Target, a phosphatidylethanolamine-binding protein from Cordycipitaceae: MPSNENAQAIMAAIATDRSKVLGVVIGDKKIEPPGFYIPRGEARALPEISFPVPNPSARYIIVSMDFDAPYPSWPFFGPVLHWVQANLVPISSSSAQEGDFVTLGMEEGSVGCIARYLSPNPPPGSTPHRYGFYLYEQPDGFDAARWAPDADGNMGNWTRIRFGLDEWEKEAGLGAMLAANYFTSN

Starting design, a 68-residue minibinder: QDDSEASMSPESRERAIELLAEALADAAGTGLSPERIARGLRRYLQIFADDVDEEFIERAARKLAERQ

Predicted structure:
Amino acid sequence: MPSNENAQAIMAAIATDRSKVLGVVIGDKKIEPPGFYIPRGEARALPEISFPVPNPSARYIIVSMDFDAPYPSWPFFGPVLHWVQANLVPISSSSAQEGDFVTLGMEEGSVGCIARYLSPNPPPGSTPHRYGFYLYEQPDGFDAARWAPDADGNMGNWTRIRFGLDEWEKEAGLGAMLAANYFTSN
Amino acid sequence: QDDSEASMSPESRERAIELLAEALADAAGTGLSPERIARGLRRYLQIFADDVDEEFIERAARKLAERQ
């Protein structure tokens, strides 16, 4: 099994530490509390991410993974990478006060998709899977194209299965996770 | 459903064959029914590789035998 200790740690921390809970909205569903259930047919929309980010001039990276593939009772393929988006920036659409949640989005004309969002699609009859989201500040000099060299700006499909986020953090020069959340779906 | 079949690179095909053999070896100890194992494997192979053929299965079976 690949190493994902940092994801495991922050998933445990958000059960009691609200300051690390990432804002996530999928369609019209807010993930609150962590672990909120969303049926697969209602989780197709690209997630909207928000957080009171400490540096409004920085860029951010979101990673999403399914830990429970193919089944929670036999998660042999886990984690499966469901989304990696770099070059996210705070979007000033409503409140701009310090400490408020701000939406993270793409600047117009920018690119940063490393792995396109794959919505939940567990095998028929599975119990709910955990779909986690992990936020990082993007390091200076980060080059999204290095990680998604195909024509569609995606990682190769087989690198998504049994994804080692701890190892990728080191290779990409990422610091500590700022926030996390998760929903469950089947 | 989008047909995302770039034909698999040789490297991706070898990785998928290896992963299938590892999964089958690991599944033997789980108590899951053959139908549930097959359903689970098929779902993820269909998402990431849609050219599972007889040679693919045969090669995975040989790699499984080597691991046991």
């Amino acid at each position: 099994m690949p190493s994902n200790e940092n994801a495991q740690a922050i998933m445990a921390a958000i059960a009691t530490d609200r300051s690390k809970v990432l804002g996530v909205v999928i369609g019209d569903k807010k993930i609150e509390p962590p672990g909120f259930y969303i049926p697969r047919g209602e989780a197709r929309a690209l997630p909207e991410i928000s957080f009171p980010v400490p540096n409004p001039s920085a860029r951010y990276i979101i990673v999403s993974m399914d830990f429970d593939a193919p089944y929670p009772s036999w998660p042999f393929f886990g984690p499966v990478l469901h989304w990696v988006q770099a070059n996210l920036v705070p979007i000033s659409s409503s409140s701009a006060q310090e400490g408020d949640f701000v939406t993270l989005g793409m600047e117009e004309g920018s690119v940063g998709c490393i792995a396109r969002y794959l919505s939940p699609n567990p095998p028929p009859g599975s119990t709910p899977h955990r779909y986690g989201f992990y936020l990082y500040e993007q390091p200076d000099g980060f080059d999204a194209a290095r990680w998604a060299p195909d024509a569609d700006g995606n990682m190769g499909n087989w690198t998504r299965i049994r994804f080692g986020l701890d190892e990728w953090e080191k290779e990409a020069g990422l610091g500590a996770m700022l926030a996390a959340n998760y929903f469950t779906s089947n | 459903q989008d047909d995302s079949e770039a034909s698999m690179s040789p490297e991706s095909r070898e990785r998928a064959i290896e992963l299938l053999a590892e999964a089958l070896a690991d599944a033997a100890g789980t108590g899951l029914s053959p139908e549930r194992i097959a359903r689970g494997l098929r779902r993820y192979l269909q998402i990431f590789a849609d050219d599972v053929d007889e040679e693919f299965i045969e090669r995975a079976a040989r790699k499984l035998a080597e691991r046991q």

The site is largely hydrophobic and built mostly from loops. The binder's first helix lies against the target's Trp74, Phe76, Phe77 and Trp158. Its second helix runs past the target's Tyr71 and Pro122 to Pro124, toward Val80 and Ile161. All structures and binding outcomes here are computed, not measured.

Given Arg39 to Glu in the binder's second helix, the model expects essentially unaltered binding. Arginine rests against the target's Pro123 and Pro124, while glutamate keeps only Pro124. Neither has a charged partner, which may be why reversing the charge matters little. The starting design stays the parent, the best design so far.

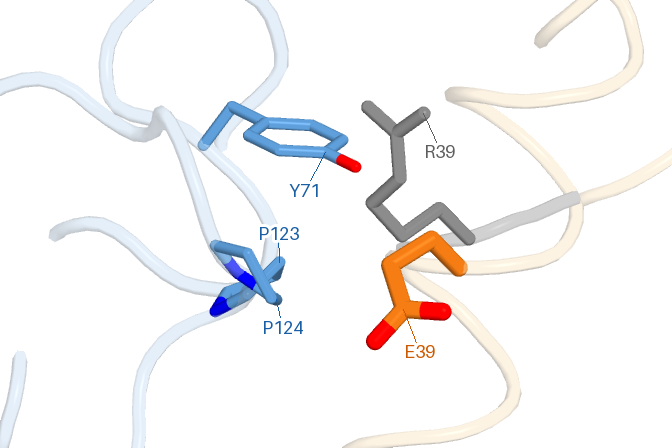
Arg39 to Glu near the target's Tyr71, Pro123 and Pro124, with the old side chain gray, the new one orange and target residues blue. Dashes in these pictures mark polar contacts in a single prediction; only those that persist from model to model count as bonds in the text.

Per the model, Ala6 to Asn with Ala27 to Arg probably impairs recognition severely. The variant cannot be placed on the target with confidence. Ala6 has no steady contact, but Ala27, in the first helix, sits against the target's Trp74. A long, charged side chain may not fit there, though neither replacement is tested alone.

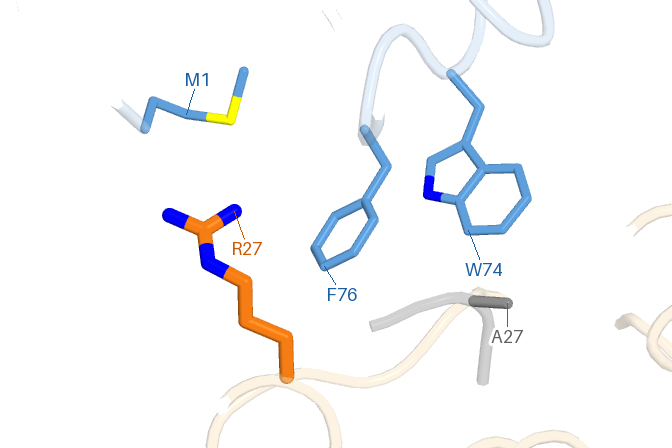
Ala27 to Arg, laid onto the parent's pose, near the target's Trp74 and Phe76.

Swap in Leu41 to Phe and Tyr44 to Asp, both in the second helix, and predicted binding is weaker. Phe41 keeps the target's Phe77 but loses Trp74. Asp44 gives up tyrosine's contacts with the target's Phe77, Val80 and Pro123 and lands near its Asp66. Lost hydrophobic contact and charge repulsion could both contribute.

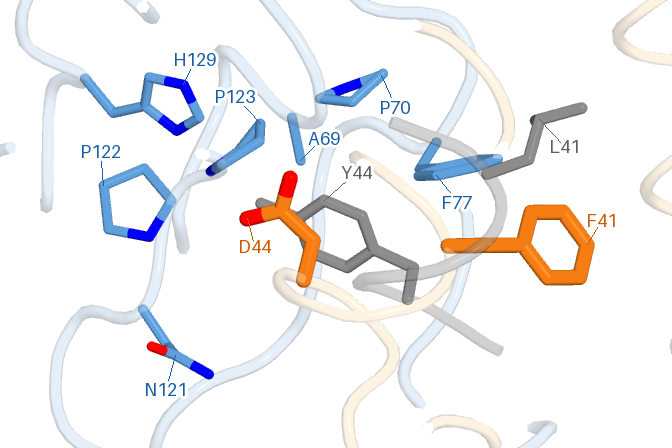
Tyr44 to Asp and Leu41 to Phe near the target's Ala69, Pro70, Phe77 and Pro123.

With Asp26 to Ser and Tyr44 to Trp, the model expects diminished binding. Ser26 preserves the first helix's hydrogen bond to the target's Trp74, and Trp44 keeps tyrosine's partners while adding Pro122. However, the binder shifts, separating its Leu19 from the target's Ile161 and its Leu32 from Trp74. The cost cannot be assigned to either replacement.

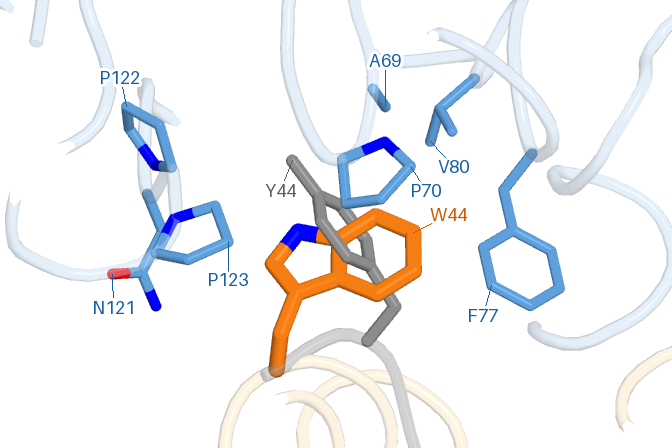
Tyr44 to Trp among the target's Pro70, Phe77, Val80, Pro122 and Pro123.

Phe48 to Ile, late in the second helix, probably enhances recognition, per the model. Phenylalanine touches the target's Val80, Asn157, Trp158, Arg160 and Ile161, whereas isoleucine touches only Ile161. The contacts do not explain the gain, though the ring may be an awkward fit here. This variant becomes the parent.

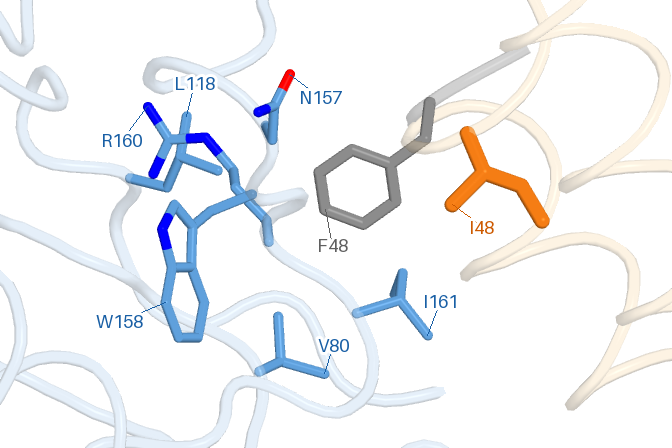
Phe48 to Ile near the target's Val80, Trp158, Arg160 and Ile161.

Swap in Arg36 to Trp, early in the second helix, and the variant is predicted to bind much like the parent. Both residues lie against the target's Tyr71 and share a hydrogen bond with it involving the backbone, which may explain the tolerance. Tryptophan also reaches Gly125, to no evident benefit, so Arg36 stays.

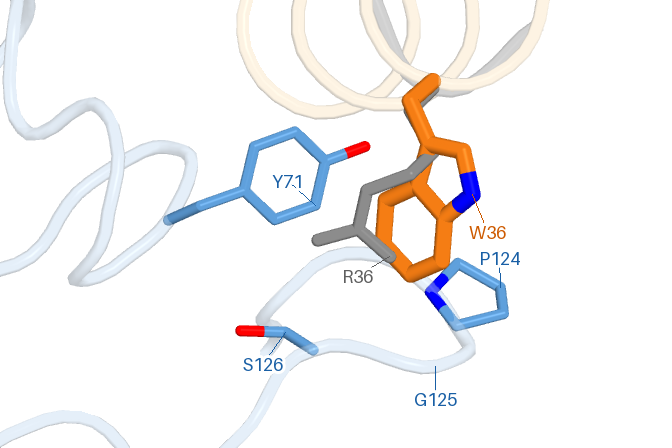
Arg36 to Trp beside the target's Tyr71 and Gly125.

Given Leu41 to Phe on its own, the model expects poorer binding. The ring meets the target's Trp74 and Phe77 just as leucine does, but the binder's Ile37 loses Trp74. The extra bulk may disturb the fit around these aromatic residues.

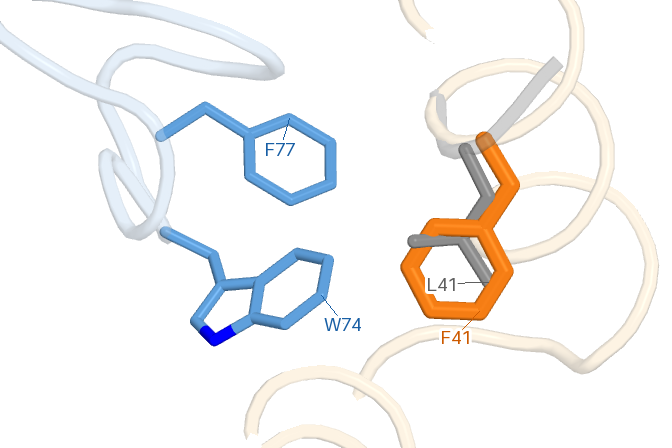
Leu41 to Phe against the target's Trp74 and Phe77.

Per the model, Tyr44 to Glu probably impairs recognition. Glutamate keeps the target's Ala69, Pro70 and Phe77, loses Val80, Pro123 and Ile161, and approaches Asp66. As with aspartate earlier, an acid seems ill suited to a hydrophobic spot with a negative charge nearby.

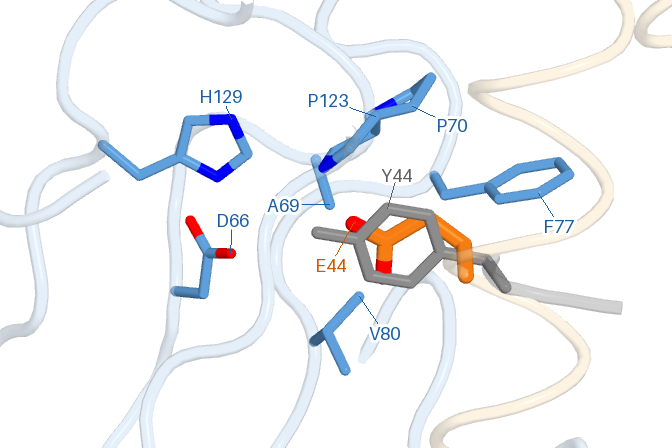
Tyr44 to Glu near the target's Asp66, Pro70, Phe77 and Val80.

Swap in Ser12 to Ala, in the first helix, and predicted binding stays about level with the parent's. Neither small side chain touches the target consistently, and the replacement is not carried forward.

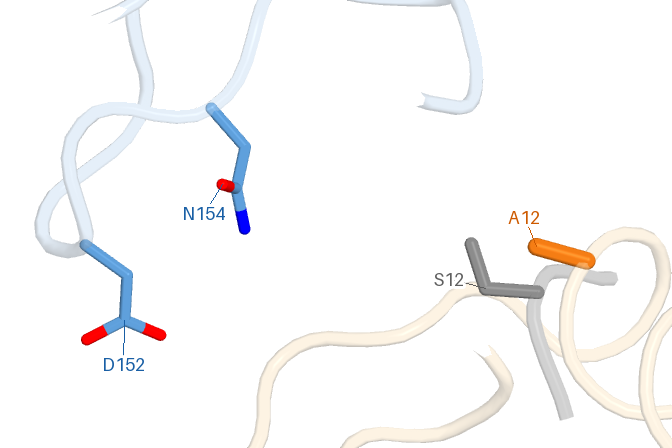
Ser12 to Ala, with the target's Asp152 and Asn154.

Given Tyr44 to Trp with Ile47 to Phe, the model expects improved binding. In the second helix, Ile47 touches only the target's Arg160. Phe47 adds Val80, Leu118, Ile161 and Asn157, with a backbone hydrogen bond to the last, covering much of the surface Phe48 once did. Trp44 has a narrower footprint than tyrosine, on the target's Phe77 and Ile161. Better filling of this patch is a plausible cause, but the credit belongs to the pair. This variant becomes the parent.

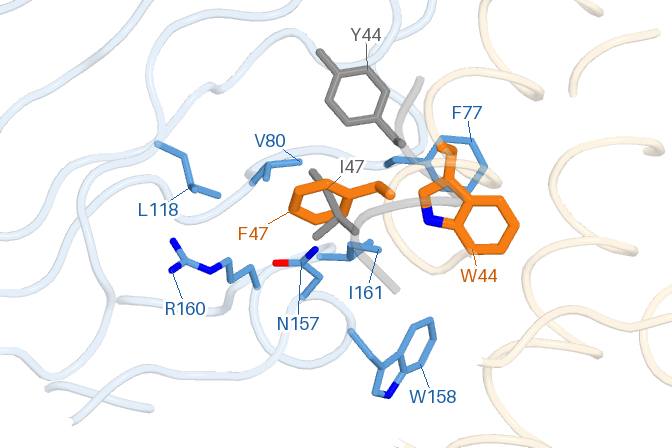
Tyr44 to Trp and Ile47 to Phe among the target's Phe77, Val80, Leu118, Asn157 and Ile161.

Per the model, Ser12 to Gln with Phe47 to Ser probably impairs recognition greatly. In this parent Ser12 touches the target's Trp158, and glutamine does not. Ser47 abandons all of phenylalanine's partners for the target's Asn121, and the binder shifts. Emptying the hydrophobic patch is a likely cause, though Gln12 may contribute.

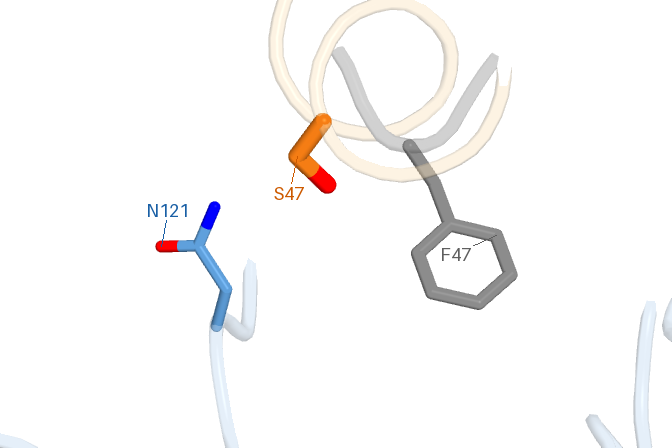
Phe47 to Ser near the target's Asn121, with the parent laid onto the new pose.

Swap in Glu18 to Asp and the predicted result is a much weaker binder. Neither residue contacts the target steadily, and the binder's Arg39 losing the target's Pro123 hardly explains the drop. Aspartate is a poorer helix former, so it may destabilize the first helix.

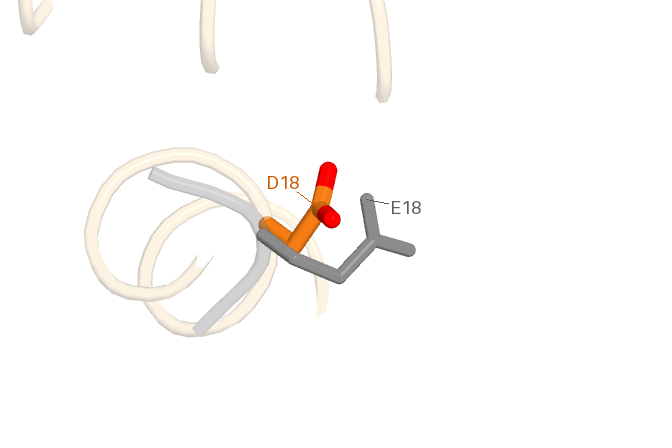
Glu18 to Asp, with no target residue close enough to draw.

Given Glu5 to Pro and Leu20 to Val, the model expects sharply diminished binding. Pro5, in the opening loop, removes a like-charge approach to the target's Asp150, and Val20 gains contact with Trp158. Yet the binder shifts, taking its Leu19 off Trp158 and its Thr30 off Trp74. Valine may suit the first helix poorly, but the two effects are not separated.

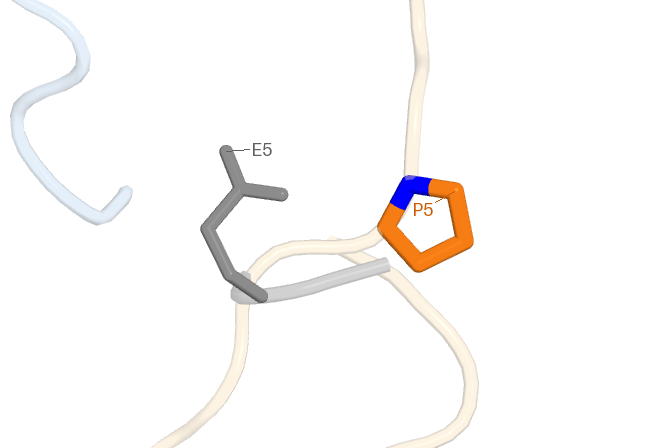
Glu5 to Pro, with the parent laid onto the new pose and no target residue close enough to draw.

Per the model, Ala49 to Leu, just past the second helix, probably does serious harm to recognition. Neither residue has a steady target contact in this background, and the binder's Ile48 even regains the target's Ile161. The contacts leave the result unexplained.

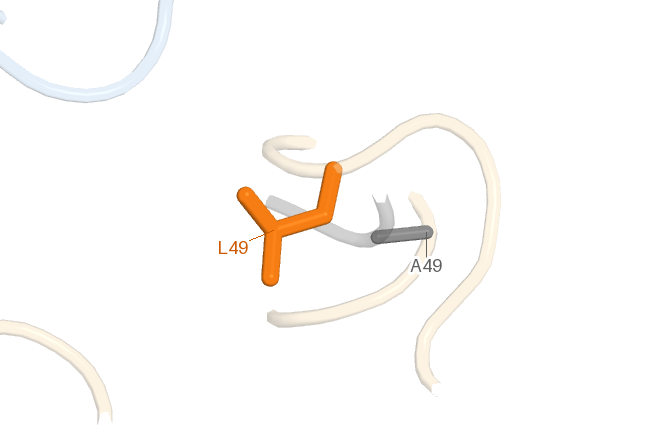
Ala49 to Leu, with no target residue close enough to draw.

Swap in Asp3 to Asn and Ala16 to Leu, and predicted binding ends up far weaker. Position 3 stays clear of the target. Ala16, in the first helix, sits against the target's Trp158, whereas leucine only grazes Ile161. The binder shifts, and its Met8 and Leu19 also lose Trp158. Leucine may be too large here, although it is not tested alone.

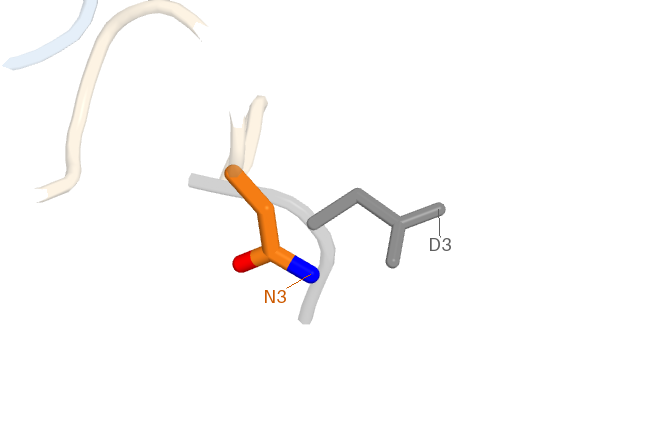
Asp3 to Asn, with no target residue close enough to draw.

With Ala28 to Pro and Ser33 to Thr, the model expects greatly reduced binding. Neither original residue touches the target steadily, nor does Thr33 in the connecting loop. Pro28 reaches the target's Trp74, but the binder shifts, parting its Leu19 from Phe76 and its Arg36 from Tyr71. Proline may distort the first helix, though threonine could share responsibility.

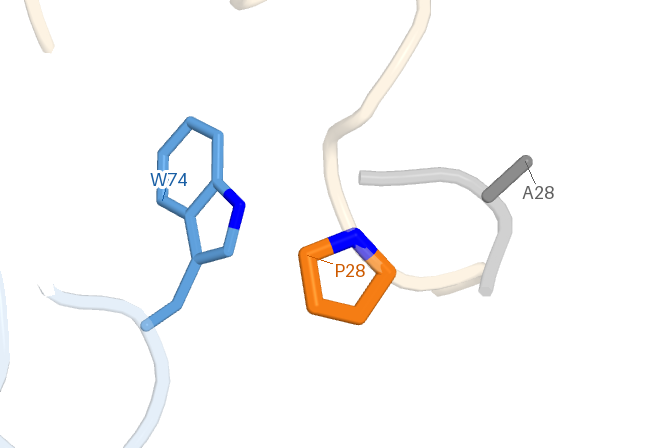
Ala28 to Pro beside the target's Trp74.

The best design overall carries Tyr44 to Trp, Ile47 to Phe and Phe48 to Ile, and has a confidently predicted interface: QDDSEASMSPESRERAIELLAEALADAAGTGLSPERIARGLRRWLQFIADDVDEEFIERAARKLAERQ

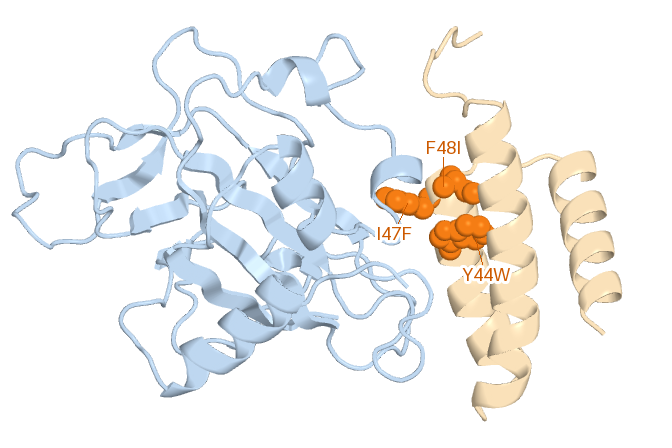
The final complex, with the target pale blue, the binder pale orange and side chains that differ from the start as orange spheres.

The predictions favor a binder whose second helix covers the target's Phe77, Val80, Leu118 and Ile161 with hydrophobic side chains: aromatics at 44 and 47, taken as a pair, isoleucine over phenylalanine at 48, and leucine over phenylalanine at 41. In the first helix, the favored design sets Leu19 and the small Ala16, Ala23 and Ala27 against the target's Trp74, Phe76, Phe77 and Trp158. The binder's Asp26 and Arg43 supply hydrogen bonds to Trp74 and Asn121 respectively. Positions 36 and 39 each tolerate a very different side chain.

The predictions disfavor an acid at 44, near the target's Asp66. Less certainly, since these come in pairs, they disfavor bulk at 16 or 27, serine at 47, and valine or proline within the first helix. They also favor keeping Glu18 and Ala49, so a position without target contacts should not be assumed free to change.